This site on a PepSY domain-containing protein from Paracoccus posed a mixed chemical problem. A helix displayed alanine, leucine and tryptophan side chains amid serines, charged groups and exposed backbone, so a binder had to cover a greasy patch while compensating the surrounding polar groups for any water it displaced. Every structure and binding outcome here was computed, not measured.

The target sequence: MKHGYPATLLLCLSLGTPMAAHASSEAAWDLLRQDLTAACKRLAQEIAPDAEISLRLNEFGSESYAVALVTMEKSAGPELSVCVYDKQSGQAQLTTAFPEAEE

The starting design, a 92-residue helical minibinder: PTPRQHVSLIMQLIHRAARGDEEVLELITELTIEIVAENSPETVREIIRLLEEKREEAENAPDAGSPRTQLVIALTSATIELFKALLAAKEN

In silico complex, binder last:
């Protein structure tokens, strides 16, 4: 019973002034990178509240997921995990730590 | 960016809007305008086709009857129509 108005809202918004030239795609990707970063950092901070957290993002990921490599710098050494971000729900999950990579 | 990357970006914004962040509706509109302006008609047609596939996926989902999924379907449909209208204007 509630249909017919979302298209009108989008069209009304399209009458606004354009954003600064060349910016809309970058602004949209920046927003999504921020979402991925915030979700993954929050999860890592819950596990390792005293660790320095660094992320390496793959926001393109796969069809349904974006990913971040998460390094947690703990007193016992760095731990690496993967954050998996569900593009549809905006929810993320963090894997357990990976074994140390061979050198 | 590939057509699939454009569609992934658009669909993530649509889902964000459906979760309650209505402020991204303006960004979706502006992004659509930018994509049509900056890409070939062939690329825009592929984006439209992929968006139609995403709409069909939502229509066939187990939760298609939910208000959130209905909003996703409606926003995707509105976005497809905006792409089509802008493409038609670009091609005269």
């Amino acid at each position: 019973m509630k249909h017919g108005y979302p298209a009108t809202l989008l069209l009304c918004l399209s009458l606004g002034t354009p954003m600064a030239a060349h910016a809309s795609s970058e602004a949209a990707w920046d927003l999504l990178r921020q979402d991925l970063t915030a979700a993954c950092k929050r999860l890592a901070q819950e596990i390792a509240p005293d660790a320095e957290i660094s992320l390496r993002l793959n926001e393109f990921g796969s069809e349904s997921y974006a990913v971040a490599l998460v390094t947690m710098e703990k007193s016992a050494g760095p731990e690496l995990s993967v954050c998996v971000y569900d593009k549809q729900s905006g929810q993320a999950q963090l894997t357990t730590a990976f074994p140390e990579a061979e050198e | 960016p590939t057509p699939r990357q454009h569609v992934s970006l658009i669909m993530q914004l649509i889902h964000r809007a459906a979760r309650g962040d209505e402020e991204v509706l303006e960004l979706i509109t502006e992004l659509t305008i930018e994509i049509v302006a900056e890409n070939s008609p062939e690329t825009v047609r592929e984006i439209i086709r992929l968006l139609e596939e995403k709409r069909e996926e939502a229509e066939n989902a187990p939760d298609a009857g939910s208000p959130r999924t209905q909003l996703v379907i409606a926003l995707t449909s509105a976005t497809i129509e905006l792409f089509k209208a802008l493409l038609a204007a670009k091609e005269n």

The binder's first helix laid L9 and Q12 against the target helix, paired R16 with target D35, and reached the target's Q88–S89 loop through H15 and R19. Its second helix hydrogen-bonded to target S24 and S25 through E34, and its third offered K54 to target E63. This design was the first baseline, the running best on which each variant was built and against which it was judged.

## Variant 1: R19K, L25E

With R19K and L25E, predicted binding was much weaker. Arginine had hydrogen-bonded to the backbone of target Q88 and S89; lysine kept only the S89 bond, and the binder shifted. Binder position 25 made no steady contact either way. Losing the forked guanidinium group may have mattered, though an indirect effect of L25E remained possible.

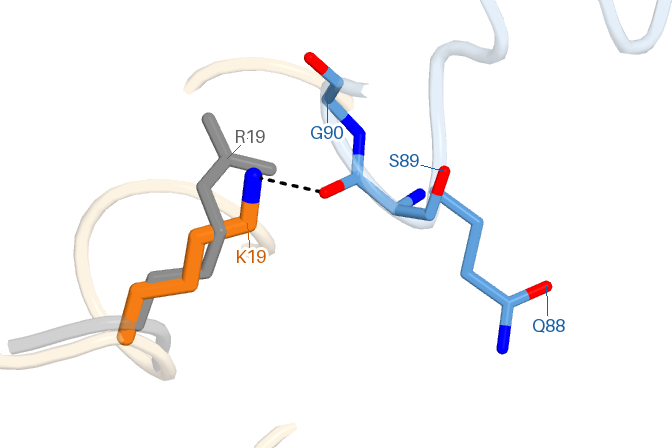
R19K beside target Q88, S89 and G90, with the old binder overlaid on the new pose, the old side chain gray, the new one orange and target residues blue. Dashes in these pictures mark polar contacts in a single prediction; the description keeps to bonds found in a majority of the models.

## Variant 2: L9I, E34D

The L9I, E34D variant was predicted to bind worse. Isoleucine retained leucine's contacts with target A28, W29 and L32. Aspartate still hydrogen-bonded to target S24 and now met A21, but lost the backbone bonds to S24 and S25, plausibly because it was a methylene too short.

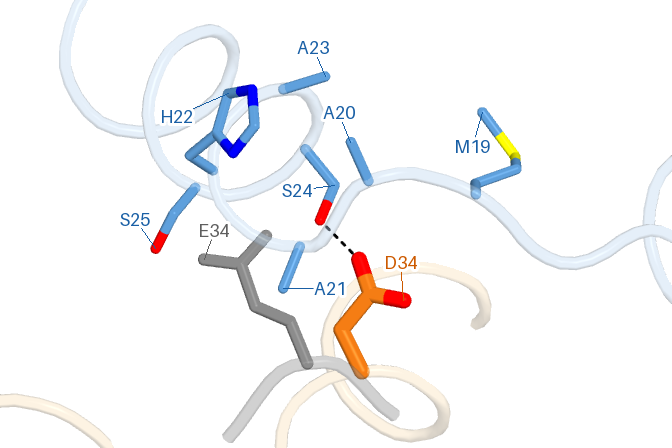
E34D beside the target stretch from M19 to S25.

## Variant 3: H15F, E30D

Computed binding went up with H15F and E30D, and both entered the baseline. Phenylalanine lay against target Q88, as histidine had, while binder residue 30 left target M19 and only grazed S24. Binder L13 gained contact with target A28, and binder L31 with target S24. A less polar ring may have been easier to bury, but neither substitution was tested alone.

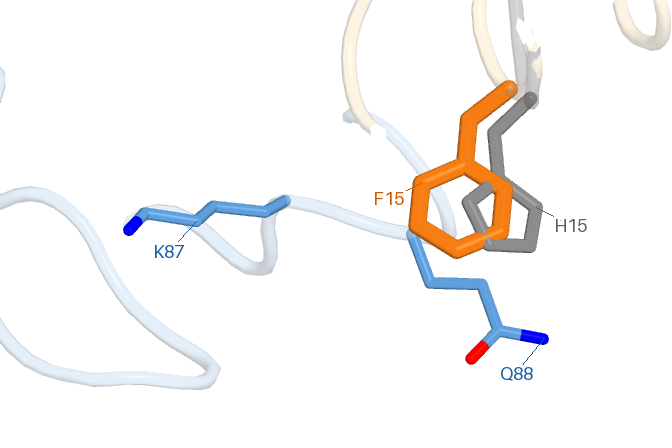
H15F beside target K87 and Q88.

## Variant 4: Q5L, R16H

Q5L and R16H made the design much less likely to bind, by the model, which could not place it reliably. In the baseline, binder Q5 had only brushed target F60, whereas R16 lay along target L31 and formed a salt bridge with D35. Histidine, short and mostly uncharged, probably could not stand in for arginine.

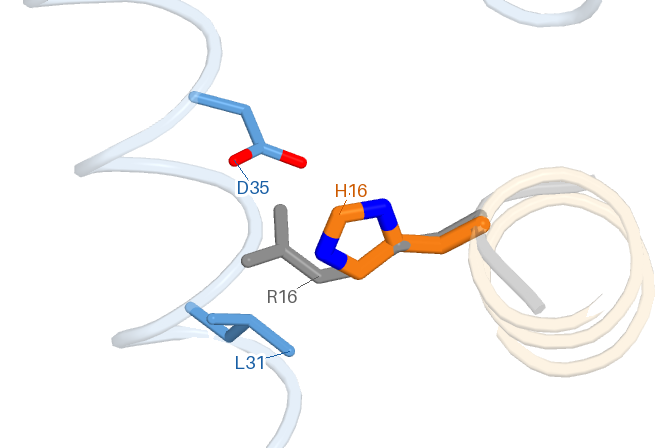
R16H near target L31 and D35, with the variant overlaid on the earlier pose.

## Variant 5: Q12N, L13N, K54R

Together, Q12N, L13N and K54R were predicted to destabilize the complex greatly. Binder Q12 had rested on target L32 and K87, and L13 on target A28; both asparagines made only glancing contacts. Arginine preserved the salt bridge to target E63, so the likelier trouble was putting short, polar side chains over the hydrophobic patch.

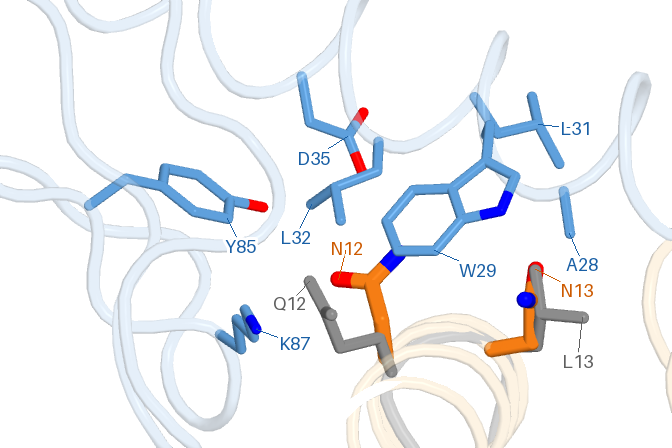
Q12N and L13N facing target A28, L31, L32, D35, Y85 and K87.

## Variant 6: S8Q, L9F, L31A

Combining S8Q, L9F and L31A sent computed binding sharply down. Glutamine met target E63 but gave up serine's hydrogen bond to target K87, phenylalanine spread onto target S25, and alanine lost leucine's contacts with target S24 and S25. The binder moved, and its E34 lost the backbone bond to target S24. Adding bulk to one helix while trimming the other may have unseated it.

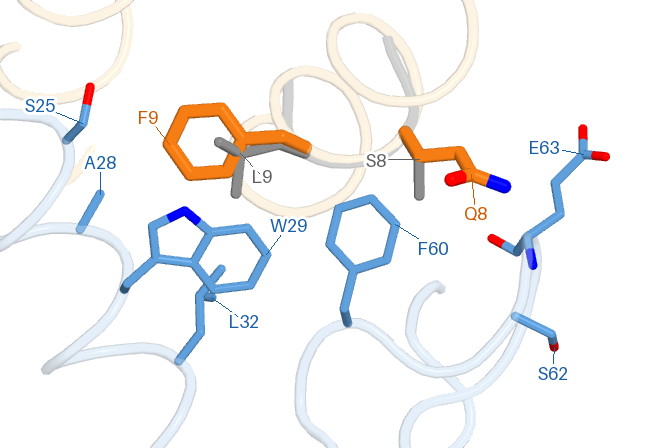
L9F and S8Q near target S25, A28, W29, L32 and E63, with the old binder overlaid on the new pose.

## Variant 7: E34R, E38P

E34R with E38P gave far weaker predicted binding. Arginine lay against target A21 and made none of glutamate's bonds to the S24–S25 backbone. Exposed amide groups at the start of a helix generally welcome a carboxylate, which could explain the loss. Proline also removed faint contacts with target A21 and H22 and may have distorted the binder's second helix.

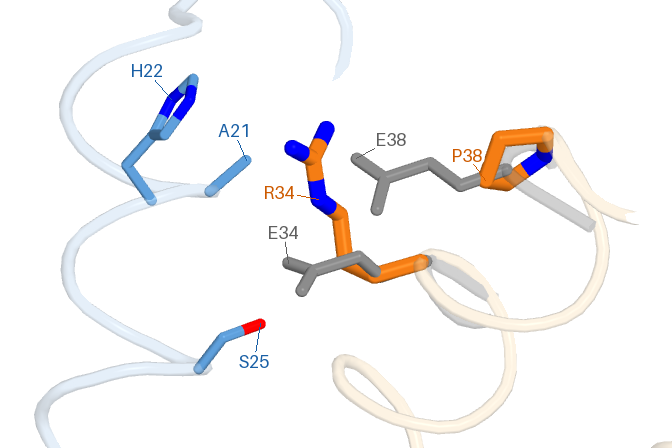
E34R and E38P near target A21, H22 and S25, with the old binder overlaid on the new pose.

## Variant 8: F15L, R16N

The model rated the F15L, R16N variant much less likely to bind. No dependable arrangement emerged, leaving only the old contacts to interpret: binder F15 on target Q88, and R16 on target L31 and D35. As in variant 4, removing the long cation was a reasonable suspect, though not an isolated one.

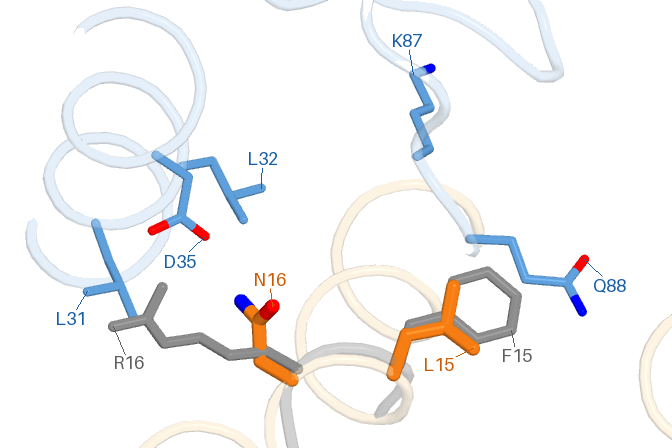
F15L and R16N near target L31, D35 and Q88, with the variant overlaid on the earlier pose.

## Variant 9: Q12W, D30E

Q12W and D30E were predicted to stabilize the complex, and both were carried forward. Tryptophan kept glutamine's contacts with target L32 and K87, extended to L31 and D35, and hydrogen-bonded to Y85. Its broad ring and polar NH seemed suited to this mixed surface, although binder L9 lost target L32 and binder L13 eased off target A28. The restored E30, like the aspartate, only skimmed target S24, but its contribution could not be separated.

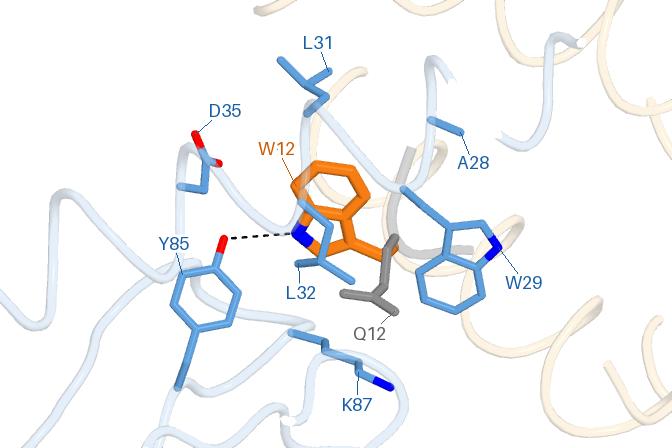
Q12W among target L31, L32, D35, Y85 and K87.

## Variant 10: F15H, R19Y

With F15H and R19Y, the design was predicted to bind much worse. Histidine still rested on target Q88, but tyrosine lost arginine's backbone bond to that residue and hardly engaged the loop, and the pose changed. A rigid phenol was probably a poor replacement for a flexible hydrogen-bond donor, and reverting position 15 may have added to the cost.

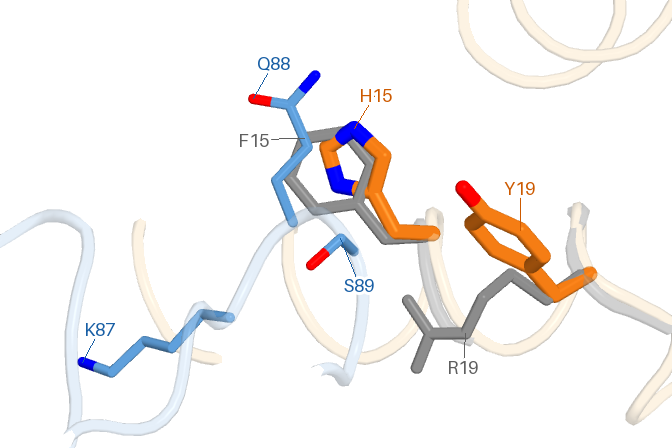
R19Y and F15H beside target K87, Q88 and S89, with the old binder overlaid on the new pose.

## Variant 11: P1V, R16I

Computed binding fell steeply with P1V and R16I. Valine lost proline's contact with target F60. Isoleucine only grazed target L31 and L32 and could not pair with D35, while binder F15 picked up target K87. Hydrophobicity alone appeared insufficient at position 16.

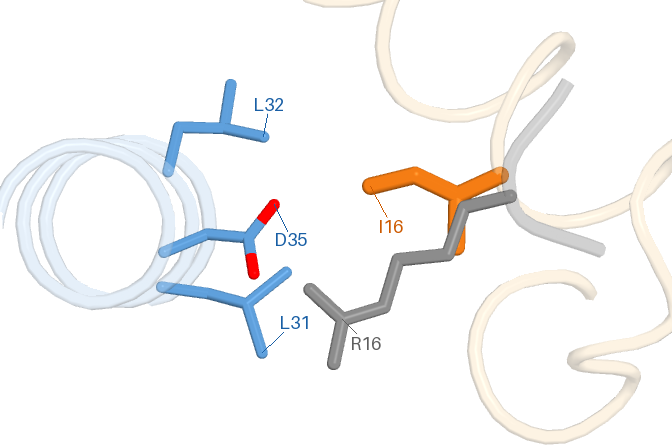
R16I beside target L31, L32 and D35.

## Variant 12: L13F, E30D, L31M

L13F, E30D and L31M left predicted binding much weaker. Phenylalanine settled onto target A28 and L31, methionine met target A28 instead of S25, and aspartate had no lasting contact. The binder shifted, and its unchanged R16 lost both target L31 and the D35 salt bridge. Crowding around target A28 may therefore have disrupted a neighboring interaction.

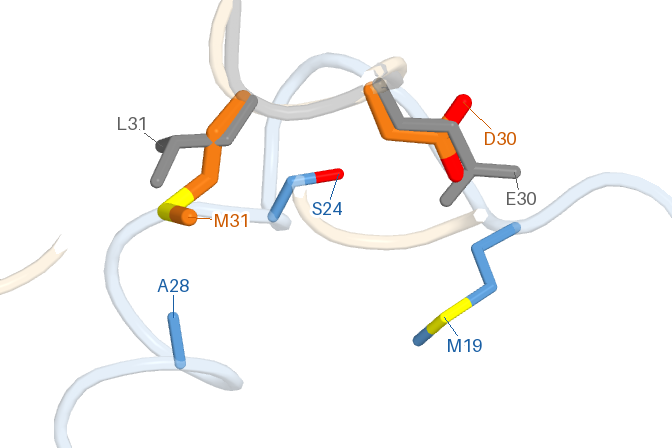
L31M and E30D near target M19, S24 and A28, with the old binder overlaid on the new pose.

## Variant 13: W12Y, K54E

The pair W12Y and K54E was predicted to destabilize the complex severely. Tyrosine covered much the same surface as tryptophan, hydrogen-bonding to target D35 instead of Y85. At binder position 54, the salt bridge to target E63 gave way to adjacent negative charges. Repulsion was a natural explanation, but the smaller ring could also have contributed.

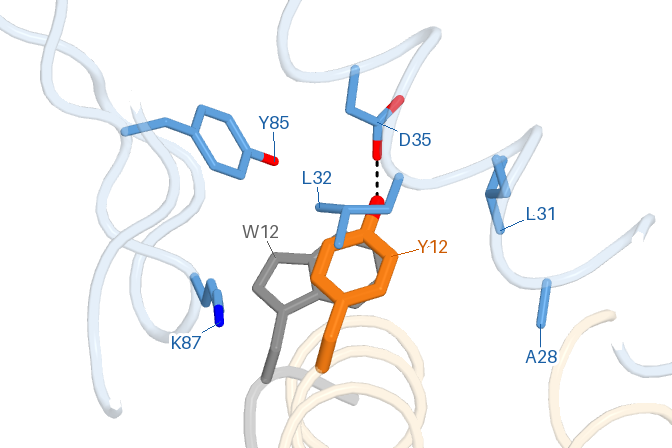
W12Y among target L31, L32, D35, Y85 and K87.

## Variant 14: L9F, K54H

Carrying L9F and K54H, the binder was far less likely to bind, by the model. Phenylalanine added target L32 to leucine's contacts with A28 and W29, but binder L27 came away from target S24 and A27. Histidine no longer engaged target E63. Either the missing salt bridge or the extra bulk could have been responsible.

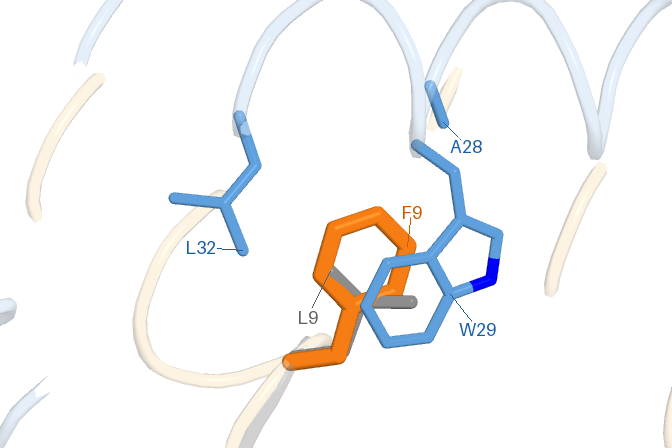
L9F against target A28, W29 and L32, with the old binder overlaid on the new pose.

## Variant 15: R16K, T29A, R68E

R16K, T29A and R68E left computed binding essentially unchanged, and the baseline stood. Lysine reproduced arginine's contact with target L31 and its salt bridge to D35; binder positions 29 and 68 stayed clear of the target. This suggested that either long cation could serve at position 16.

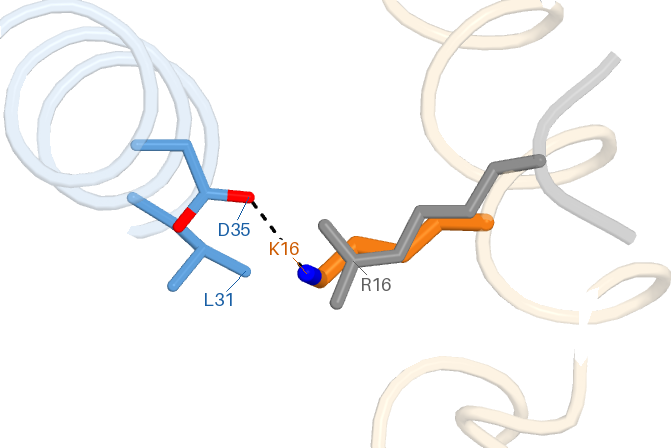
R16K beside target L31 and D35.

## Variant 16: W12S, E81D

Predicted binding was much weaker after W12S and E81D. Serine only brushed target L32 and K87, giving up tryptophan's broad coverage and its bond to Y85. Fresh contacts from binder L13, F15 and R19 evidently did not compensate. Since binder position 81 lay outside the interface, losing the indole was the likelier cause.

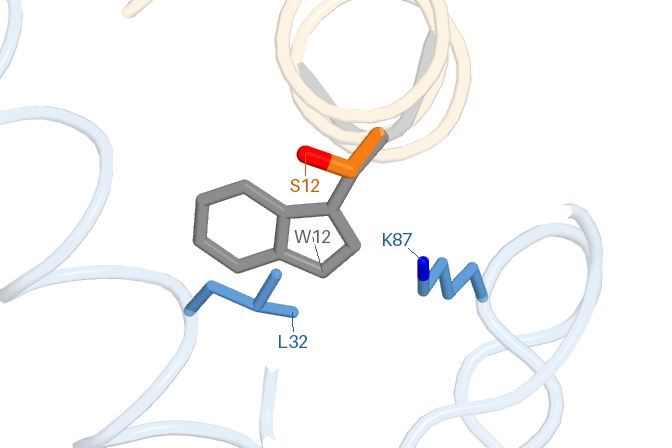
W12S near target L32 and K87, with the old binder overlaid on the new pose.

## Variant 17: R19N, E34D

Computed binding went down with R19N and E34D. Asparagine scarcely reached target Q88 and S89 and lost the backbone bond there. Aspartate held the backbone of target S24 but released S25, and the binder repositioned. Both shortened side chains seemed to lack the necessary reach.

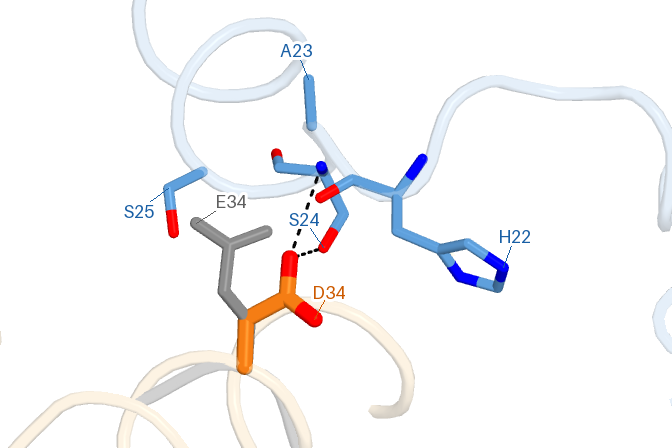
E34D beside target H22 through S25, with the old binder overlaid on the new pose.

## Variant 18: H6W, R16K, S66T

The H6W, R16K, S66T variant was predicted to bind better and became the baseline. Histidine had made no steady contact, whereas tryptophan lay against target S25. Lysine again maintained the interactions with target L31 and D35, and binder loop position 66 remained off the interface. The added aromatic contact was a plausible source of the gain, although H6W was never tried alone.

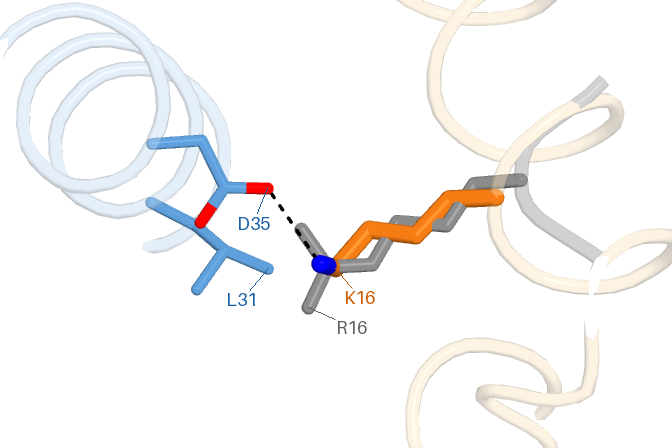
R16K with target L31 and D35.

## Variant 19: R19H, L31F, E34K

R19H, L31F and E34K were predicted to destabilize the complex strongly. Histidine lost the backbone bonds to target Q88 and S89, and lysine those to target S24 and S25. Phenylalanine kept leucine's contact with target S25, but binder W6 lost its own, and binder L27 left target A27 and A28. Releasing both polar anchors probably contributed, perhaps along with crowding by the ring.

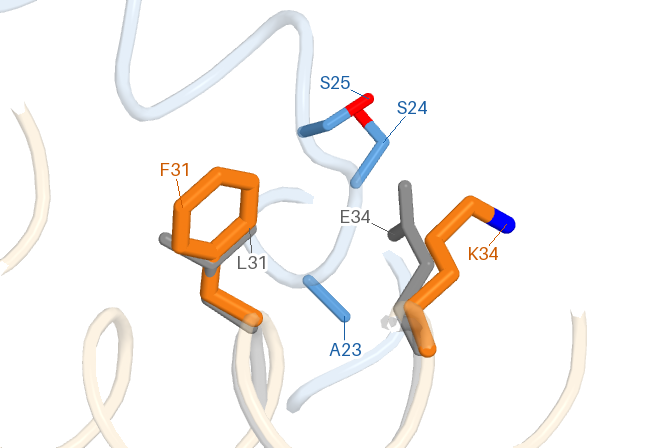
E34K and L31F near target A23, S24 and S25, with the old binder overlaid on the new pose.

## What the target wants

The best design was variant 18, with predicted binding far stronger than at the start and a confidently modelled interface. It carried H6W, Q12W, H15F, R16K and S66T, position 30 having returned to glutamate.

Its sequence: PTPRQWVSLIMWLIFKAARGDEEVLELITELTIEIVAENSPETVREIIRLLEEKREEAENAPDAGTPRTQLVIALTSATIELFKALLAAKEN

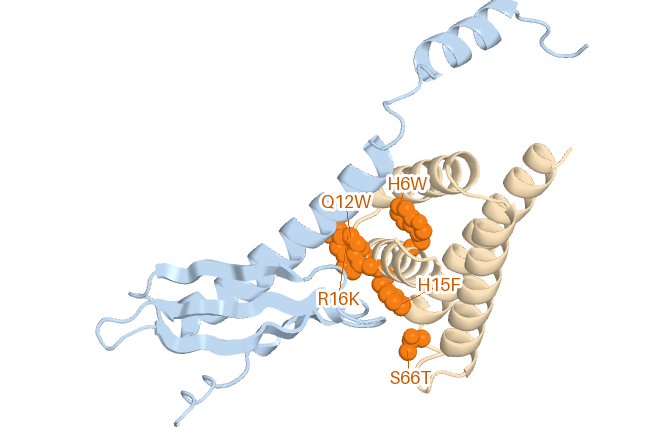
The final complex, with the target pale blue, the binder pale orange and side chains that differ from the start as orange spheres.

Because substitutions always came in groups, the preferences at individual positions were inferences. At the center, the predictions favored tryptophan at binder position 12, spanning target L31, L32 and K87 and bonding to Y85, beside lysine or arginine at 16 to pair with target D35. They favored leucines at binder positions 9, 13, 27 and 31 around the target helix, with phenylalanine at 15 against target Q88 and tryptophan at 6 against target S25.

At the rim, the predictions favored polar groups of matching charge and reach: binder R19 for the target's Q88–S89 backbone, E34 for its S24–S25 backbone, S8 for its K87, and a cation at 54 for its E63. They disfavored small polar residues at binder position 12, loss of positive charge at 16 or 54, replacement of R19, a shorter or oppositely charged residue at 34, and extra bulk at 9, 13 or 31, which coincided with lost contacts elsewhere.